# Reshaping a nanobody's interface with a bacterial enzyme

The target was bacterial 2-amino-4-hydroxy-6-hydroxymethyldihydropteridine pyrophosphokinase.

Target sequence: MLVHLGLGSNLGNRQAFLNQACSKLSAATLQNFRSSEIYESEPLLKMKQPNYFNQVVCGWTELTPLELLKKCQQIETQLGRVRKEHWGSRKIDLDILSYGKDIVDTERIKIPHPEMEKRSFVLLPLLELSPDWVHPKSGKSIQILWENWLKTNNEELPLVLNP

Starting nanobody: QVQLVESGGGLVQAGGSLRLSCAASGFTSNIHRMAWYRQAPGKEREWVAAIRIFIGMTRYADSVKGRFTISRDNAKNTVYLQMNSLKPEDTAVYYCNVRGFEPGGGNEDYWGQGTQVTVSA

Here is the predicted structure of the unmutated complex.
Amino acid sequence: MLVHLGLGSNLGNRQAFLNQACSKLSAATLQNFRSSEIYESEPLLKMKQPNYFNQVVCGWTELTPLELLKKCQQIETQLGRVRKEHWGSRKIDLDILSYGKDIVDTERIKIPHPEMEKRSFVLLPLLELSPDWVHPKSGKSIQILWENWLKTNNEELPLVLNP
Amino acid sequence: QVQLVESGGGLVQAGGSLRLSCAASGFTSNIHRMAWYRQAPGKEREWVAAIRIFIGMTRYADSVKGRFTISRDNAKNTVYLQMNSLKPEDTAVYYCNVRGFEPGGGNEDYWGQGTQVTVSA
């Protein structure tokens, strides 16, 4: 199943944490691994946190949605994440954005990620990585999602780290 | 197979303008970035400007901001560099660079042959 993951880091050597997460994913979890460029953006709620580096990755997996979630959590733990605050600084976060065209809505897993349409730091790198991607619930292309975000938001855009 | 064809270089007096073109062919929808670099004699190649294909975001080196404009013709996979208010220090070979995703792998950079820009005092 082709999957997309969102990666984020705003603590320590942010690029190194993203690179280490990519290495772990490509080695054992995702086949035909691809990654977007890294983007820098302000944290959600614009509170007492450093700016985030964000990246989207994709690849093929035989893992189920629940098994994939557990693997993402294992990688977060291996790289030093502590899950105690929703808005706290993170060495690394891994979010499941999509799992093929599947719609999963349980207490443990929501796929596609319910907030992705509101997050420029997801939409930009996803558009770059997979420009033909279509949201399985709404049927909207990633280009349309990005255009809609631009129409409804006046926030500063994430900036690509290496232009 | 990938091909980059650069044009528009030449000799111009200081204060003048030139427009460079780079036509890319043999690519699929996996191109995500086009850029211009330049290299003066005895200097390292330096980045000048870039455009992100799908979002249209542009970035410029500090030395060219306000004078150079990168743009793209989506229908032709062509990138342009409009160079205004040219200075002798802009004299260089200008290279087109295209970045795309390889199937099953990471990013791949492709380079043009370069086009000479000479700005006389």

All structures and binding effects here were computed rather than measured.

## CDR2 and the target's helices

Round 1 swapped the nanobody's serine 29 to leucine and isoleucine 55 to leucine (numbering runs sequentially along each chain). Computed binding stayed about level, so the starting design remained the parent sequence. Position 29 had no lasting contact with the target in either form. Ile55 had rested against the target's Leu124, Leu127 and Trp146, and Leu55 kept hold of Leu124 and Trp146, suggesting that this hydrophobic patch tolerated a similar greasy side chain.

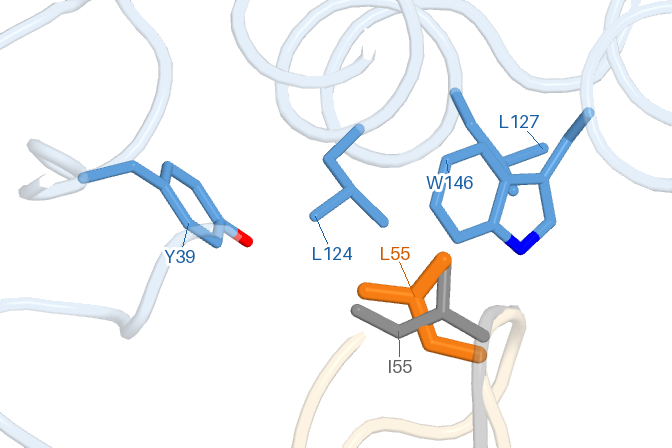
Isoleucine 55 to leucine near the target's Leu124, Leu127 and Trp146, with the old side chain gray, the new one orange and target residues blue. Dashes in these pictures mark polar contacts in a single prediction; a bond that most other predictions lack is treated as absent in the text.

Round 2 changed arginine 52 to leucine and isoleucine 55 to glycine. The pair was predicted to diminish binding sharply and was dropped. Arg52 had formed salt bridges with the target's Glu37 and Glu128 and a hydrogen bond to the backbone of Asn162. Leucine could make none of these, and glycine offered the hydrophobic patch no side chain. The variant could not be placed reliably on the target, and either swap may have been responsible.

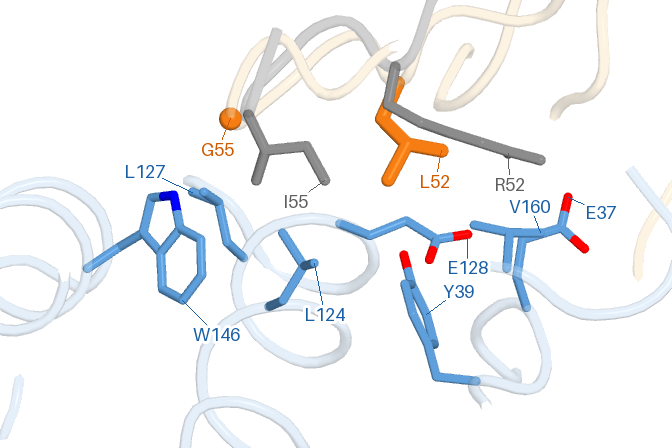
Arginine 52 to leucine and isoleucine 55 to glycine, with the target's Glu37, Leu124, Leu127 and Glu128.

## The target's C-terminus and the Phe33 loop

In round 3, arginine 33 went to phenylalanine and arginine 59 to glutamate. The calculation strongly disfavored the combination, and the parent sequence stood. Both arginines had met the target's terminal Pro163, Arg33 through a hydrogen bond to its backbone and Arg59 by lying against it. No dependable complex emerged, perhaps because so much positive charge was lost beside the chain's acidic end.

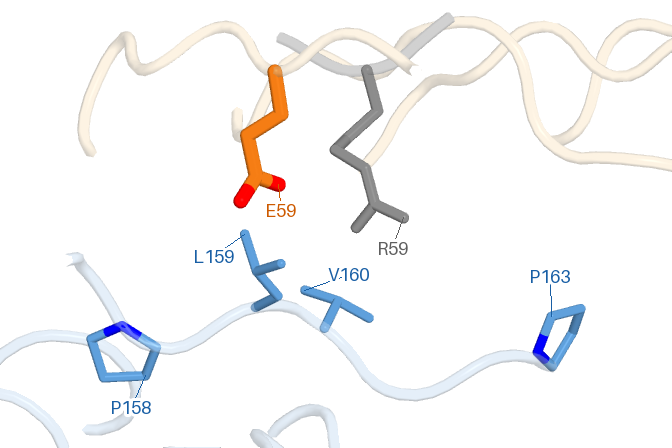
Arginine 59 to glutamate beside the target's Pro158, Leu159, Val160 and Pro163.

Round 4 tried a single swap, arginine 33 to methionine. Computed binding went down steeply, again without a trustworthy binding arrangement, and Arg33 stayed. Methionine is long and flexible like arginine, but it is uncharged and could not donate the hydrogen bond to the target's Pro163.

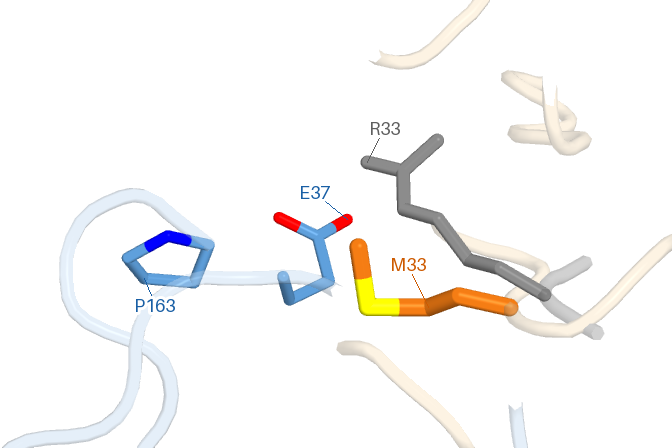
Arginine 33 to methionine near the target's Glu37 and Pro163.

Round 5 swapped glycine 104 to asparagine in CDR3. The modelled interaction was essentially unchanged, and the swap was not kept. Gly104 had only grazed the target's Asn32 and Phe33, and Asn104 merely brushed Asn32, so the added amide apparently found little to do.

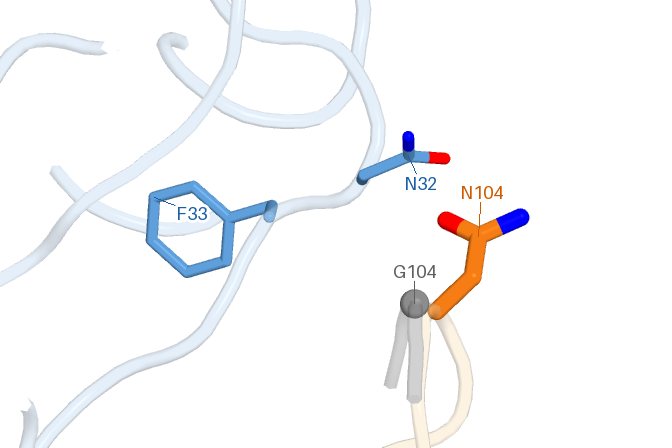
Glycine 104 to asparagine beside the target's Asn32 and Phe33.

Round 6 changed arginine 33 to tryptophan. This variant was predicted to bind far more weakly and was set aside. Its position on the target was uncertain, but a bulky ring seemed a poor substitute for arginine's charged tip at the target's Pro163, even though tryptophan can donate a hydrogen bond.

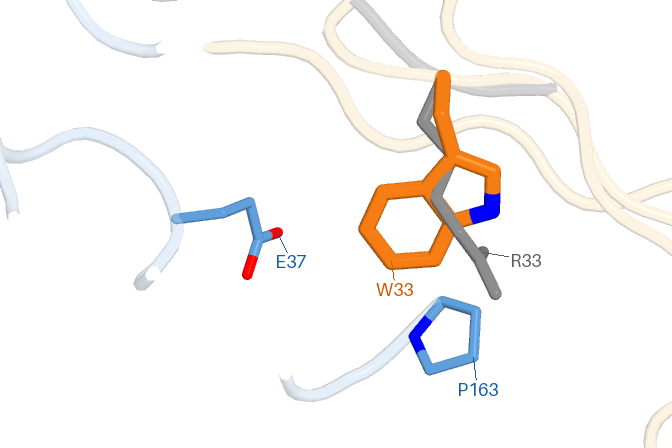
Arginine 33 to tryptophan, overlaid on the parent's pose, with the target's Glu37 and Pro163.

## The far end of CDR2

Round 7 swapped threonine 58 to isoleucine. Computed binding went up, making this the new parent sequence. Neither side chain held a steady contact with the target, so any effect was probably indirect, perhaps a shift in how CDR2 sat. The nanobody's Arg52 gained a hydrogen bond to the backbone of the target's Pro163, and Ile55 reached Glu128. Meanwhile, the nanobody's Phe101 left Glu128 and picked up the target's Arg34.

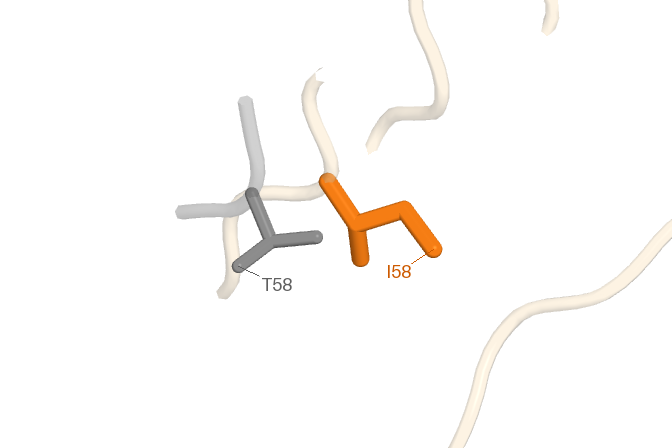
Threonine 58 to isoleucine, with no target residue near enough to draw.

Next door, round 8 changed methionine 57 to glutamine. The modelled interaction got much weaker, so methionine was retained. In this parent Met57 only skimmed the target's Leu124, whereas Gln57 hydrogen-bonded to the backbone of Pro158. However, the new contacts of Arg52 and Ile55 vanished, as did a backbone bond from the nanobody's Gly106 to the target's Phe33. Satisfying the polar amide may have pulled the wider interface out of place.

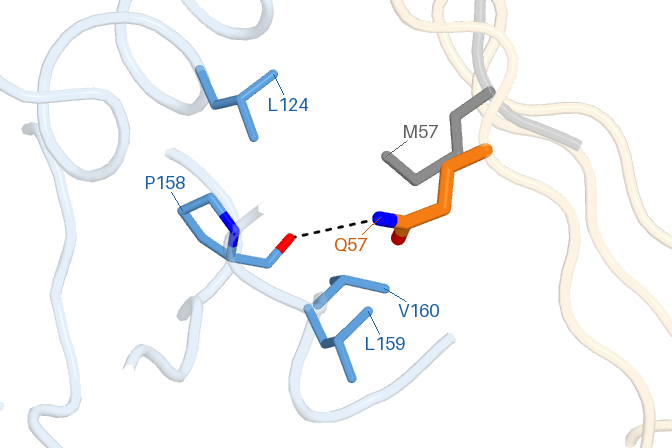
Methionine 57 to glutamine among the target's Leu124, Pro158, Leu159 and Val160.

## Around the target's Glu128 and Glu37

Round 9 combined isoleucine 55 to valine with phenylalanine 101 to histidine. The calculation favored the pair, and both entered the parent sequence. Val55 preserved the contacts with the target's Leu124, Leu127 and Glu128. Phe101 had leaned on the target's Arg34 and Leu129, while His101 sat against Glu128 and Leu129 and hydrogen-bonded to Glu128. The nanobody's Gly104 and Gly105 also took over from Gly106 in bonding to the backbone of the target's Phe33. A polar ring plausibly suited the acidic neighbor, though neither swap was tested alone.

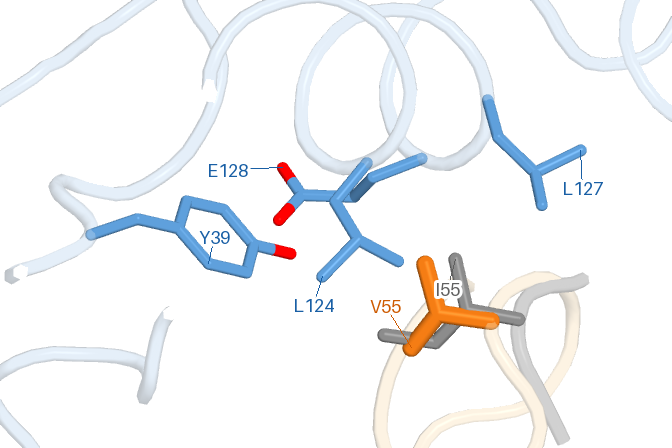
Isoleucine 55 to valine with the target's Tyr39, Leu124, Leu127 and Glu128.

Round 10 took histidine 101 to valine and glycine 106 to tyrosine. Computed binding fell a long way, and both were discarded. Val101 touched the target's Arg34 and Leu129 but could not hydrogen-bond to Glu128. Gly106 had bonded through its backbone to the target's Ser35, whereas Tyr106 made only a glancing contact with Phe33. Either loss could have mattered.

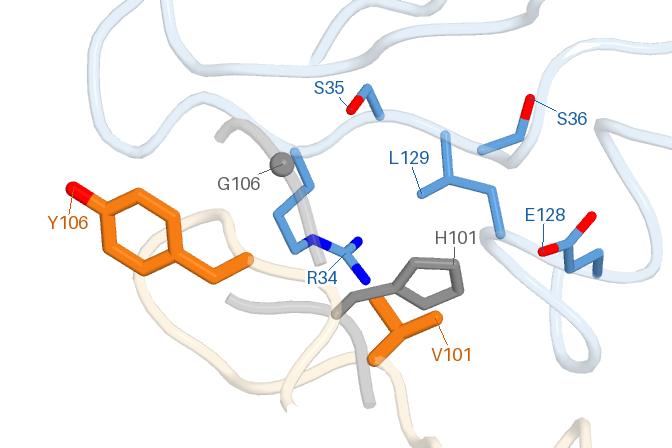
Histidine 101 to valine and glycine 106 to tyrosine near the target's Arg34, Ser35, Glu128 and Leu129.

Round 11 changed arginine 52 to histidine and phenylalanine 54 to tyrosine. Together they were predicted to boost binding and were carried forward. His52 gave up the salt bridge to the target's Glu37 and the bond to Asn162, but nestled against Val160 and Pro163 while keeping the bond to Pro163's backbone. Tyr54 covered the target's Leu127 and Pro131, just as phenylalanine had.

Elsewhere, the nanobody's Met57 moved from the target's Leu157 to Leu159 and Val160, and its Asn107 gained a hydrogen bond to Glu37. These gains may have offset the lost salt bridge, but the credit could not be divided between the swaps.

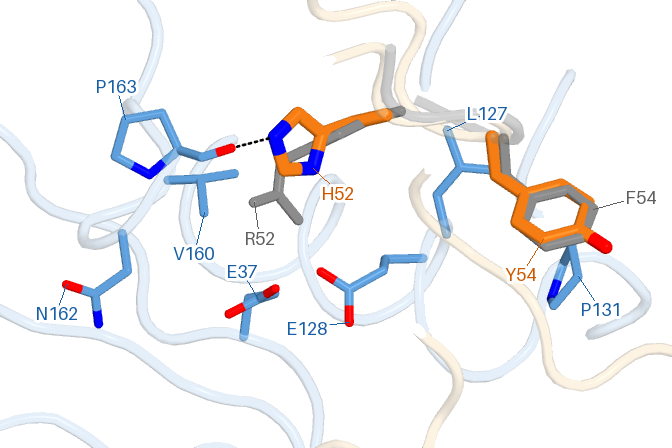
Arginine 52 to histidine and phenylalanine 54 to tyrosine with the target's Glu37, Leu127, Pro131, Val160 and Pro163.

Round 12 swapped arginine 33 to isoleucine. It was heavily disfavored by the calculation and left behind. Ile33 pressed a nonpolar side chain against the target's charged Glu37, and neither it nor His52 hydrogen-bonded to Pro163. New bonds from the nanobody's His32 and Tyr37 apparently did not compensate. As with the earlier replacements, the likeliest missing ingredient was a long, positively charged hydrogen-bond donor.

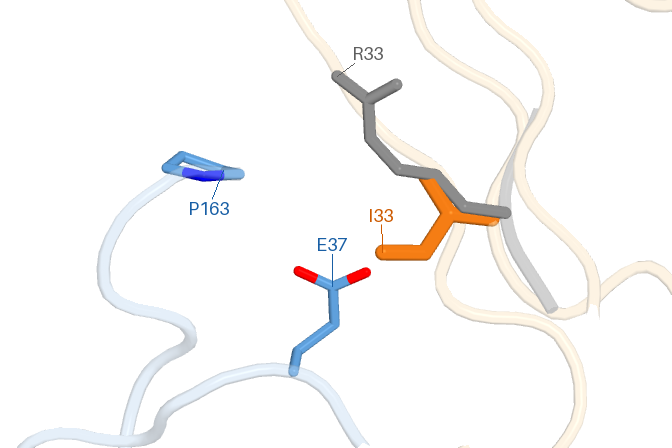
Arginine 33 to isoleucine beside the target's Glu37 and Pro163.

## CDR3 side chains and backbone

Round 13 changed histidine 101 to tyrosine. The modelled interaction got weaker, and the parent sequence held. Tyr101 still hydrogen-bonded to the target's Glu128 and lay against Arg34 and Leu129. Yet Gly104 and Gly105 lost their backbone bonds to the target's Phe33, and His52 its bond to Pro163, suggesting that the larger ring displaced the loops.

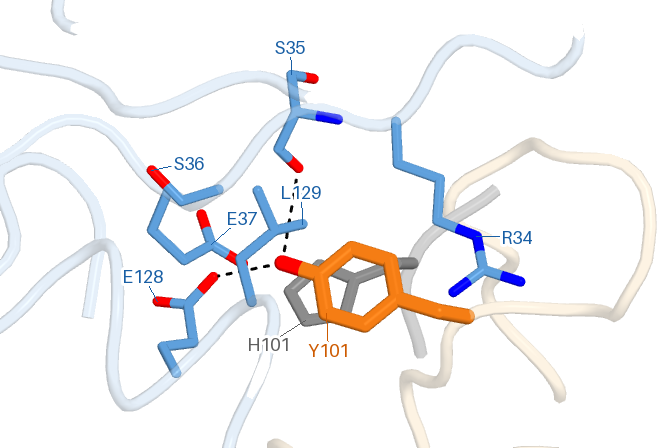
Histidine 101 to tyrosine near the target's Arg34, Glu128 and Leu129.

Round 14 tried histidine 101 to serine. The variant was predicted to bind more weakly, so histidine stayed. Ser101 hydrogen-bonded to the target's Arg34 but left Glu128 and Leu129, probably being too short to reach them. CDR3 also lost its bonds to the target's Ser35 and Glu37.

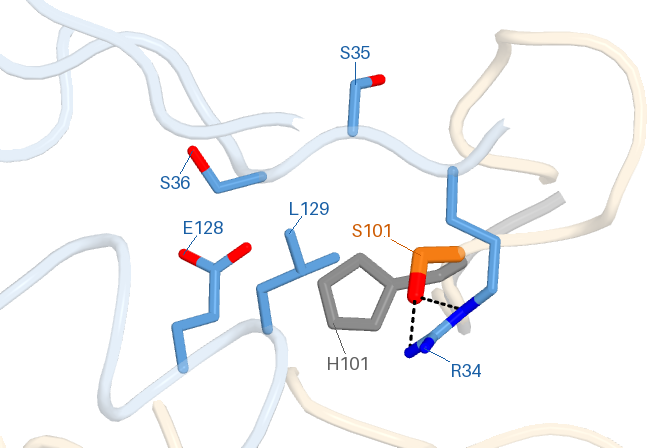
Histidine 101 to serine near the target's Arg34, Ser35, Glu128 and Leu129.

Round 15 swapped glycine 104 to valine. Computed binding went down, and glycine was kept. Positions 104 and 105 both lost their backbone bonds to the target's Phe33, although the nanobody's Pro103 picked one up. Asparagine had been tolerated here before those bonds formed, so branched valine may have resisted the backbone shape they required.

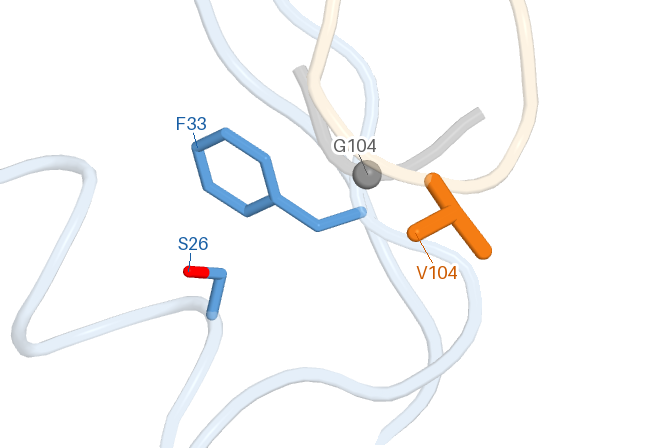
Glycine 104 to valine beside the target's Ser26 and Phe33.

## The whole interface

The best design came from round 11 and carried His52, Tyr54, Val55, Ile58 and His101. It was predicted to bind far more tightly than the starting nanobody, with a confidently modelled interface.

Final sequence: QVQLVESGGGLVQAGGSLRLSCAASGFTSNIHRMAWYRQAPGKEREWVAAIHIYVGMIRYADSVKGRFTISRDNAKNTVYLQMNSLKPEDTAVYYCNVRGHEPGGGNEDYWGQGTQVTVSA

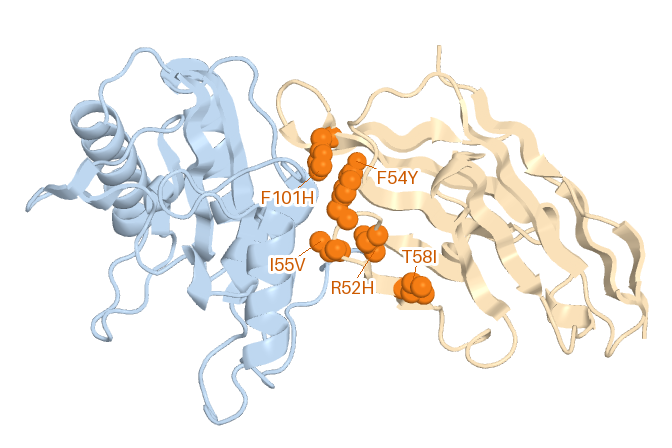
The final complex, with the target pale blue, the nanobody pale orange and side chains that differ from the start as orange spheres.

At the target's C-terminus, the predictions favored a binder with arginine at 33 and a hydrogen-bond donor such as histidine at 52, with Trp47 and Arg59 also resting against the terminal proline. Nearby hydrophobic surfaces suited an aromatic ring at binder position 54, a branched aliphatic side chain at 55 and methionine at 57. Isoleucine at 58 seemed to help indirectly.

The target's acidic residues suited polar partners: the binder's Arg99 and Asn107 for Glu37, and a compact histidine at 101 for Glu128, with His32 lying against both. Glycines at 104 to 106 appeared to let the CDR3 backbone bond to the target's Phe33 and Ser35.

The calculations argued against hydrophobic replacements for Arg33, glutamine at 57, tyrosine or serine in place of His101, and valine at 104. They also disfavored variants that gained a local hydrogen bond while breaking established contacts elsewhere.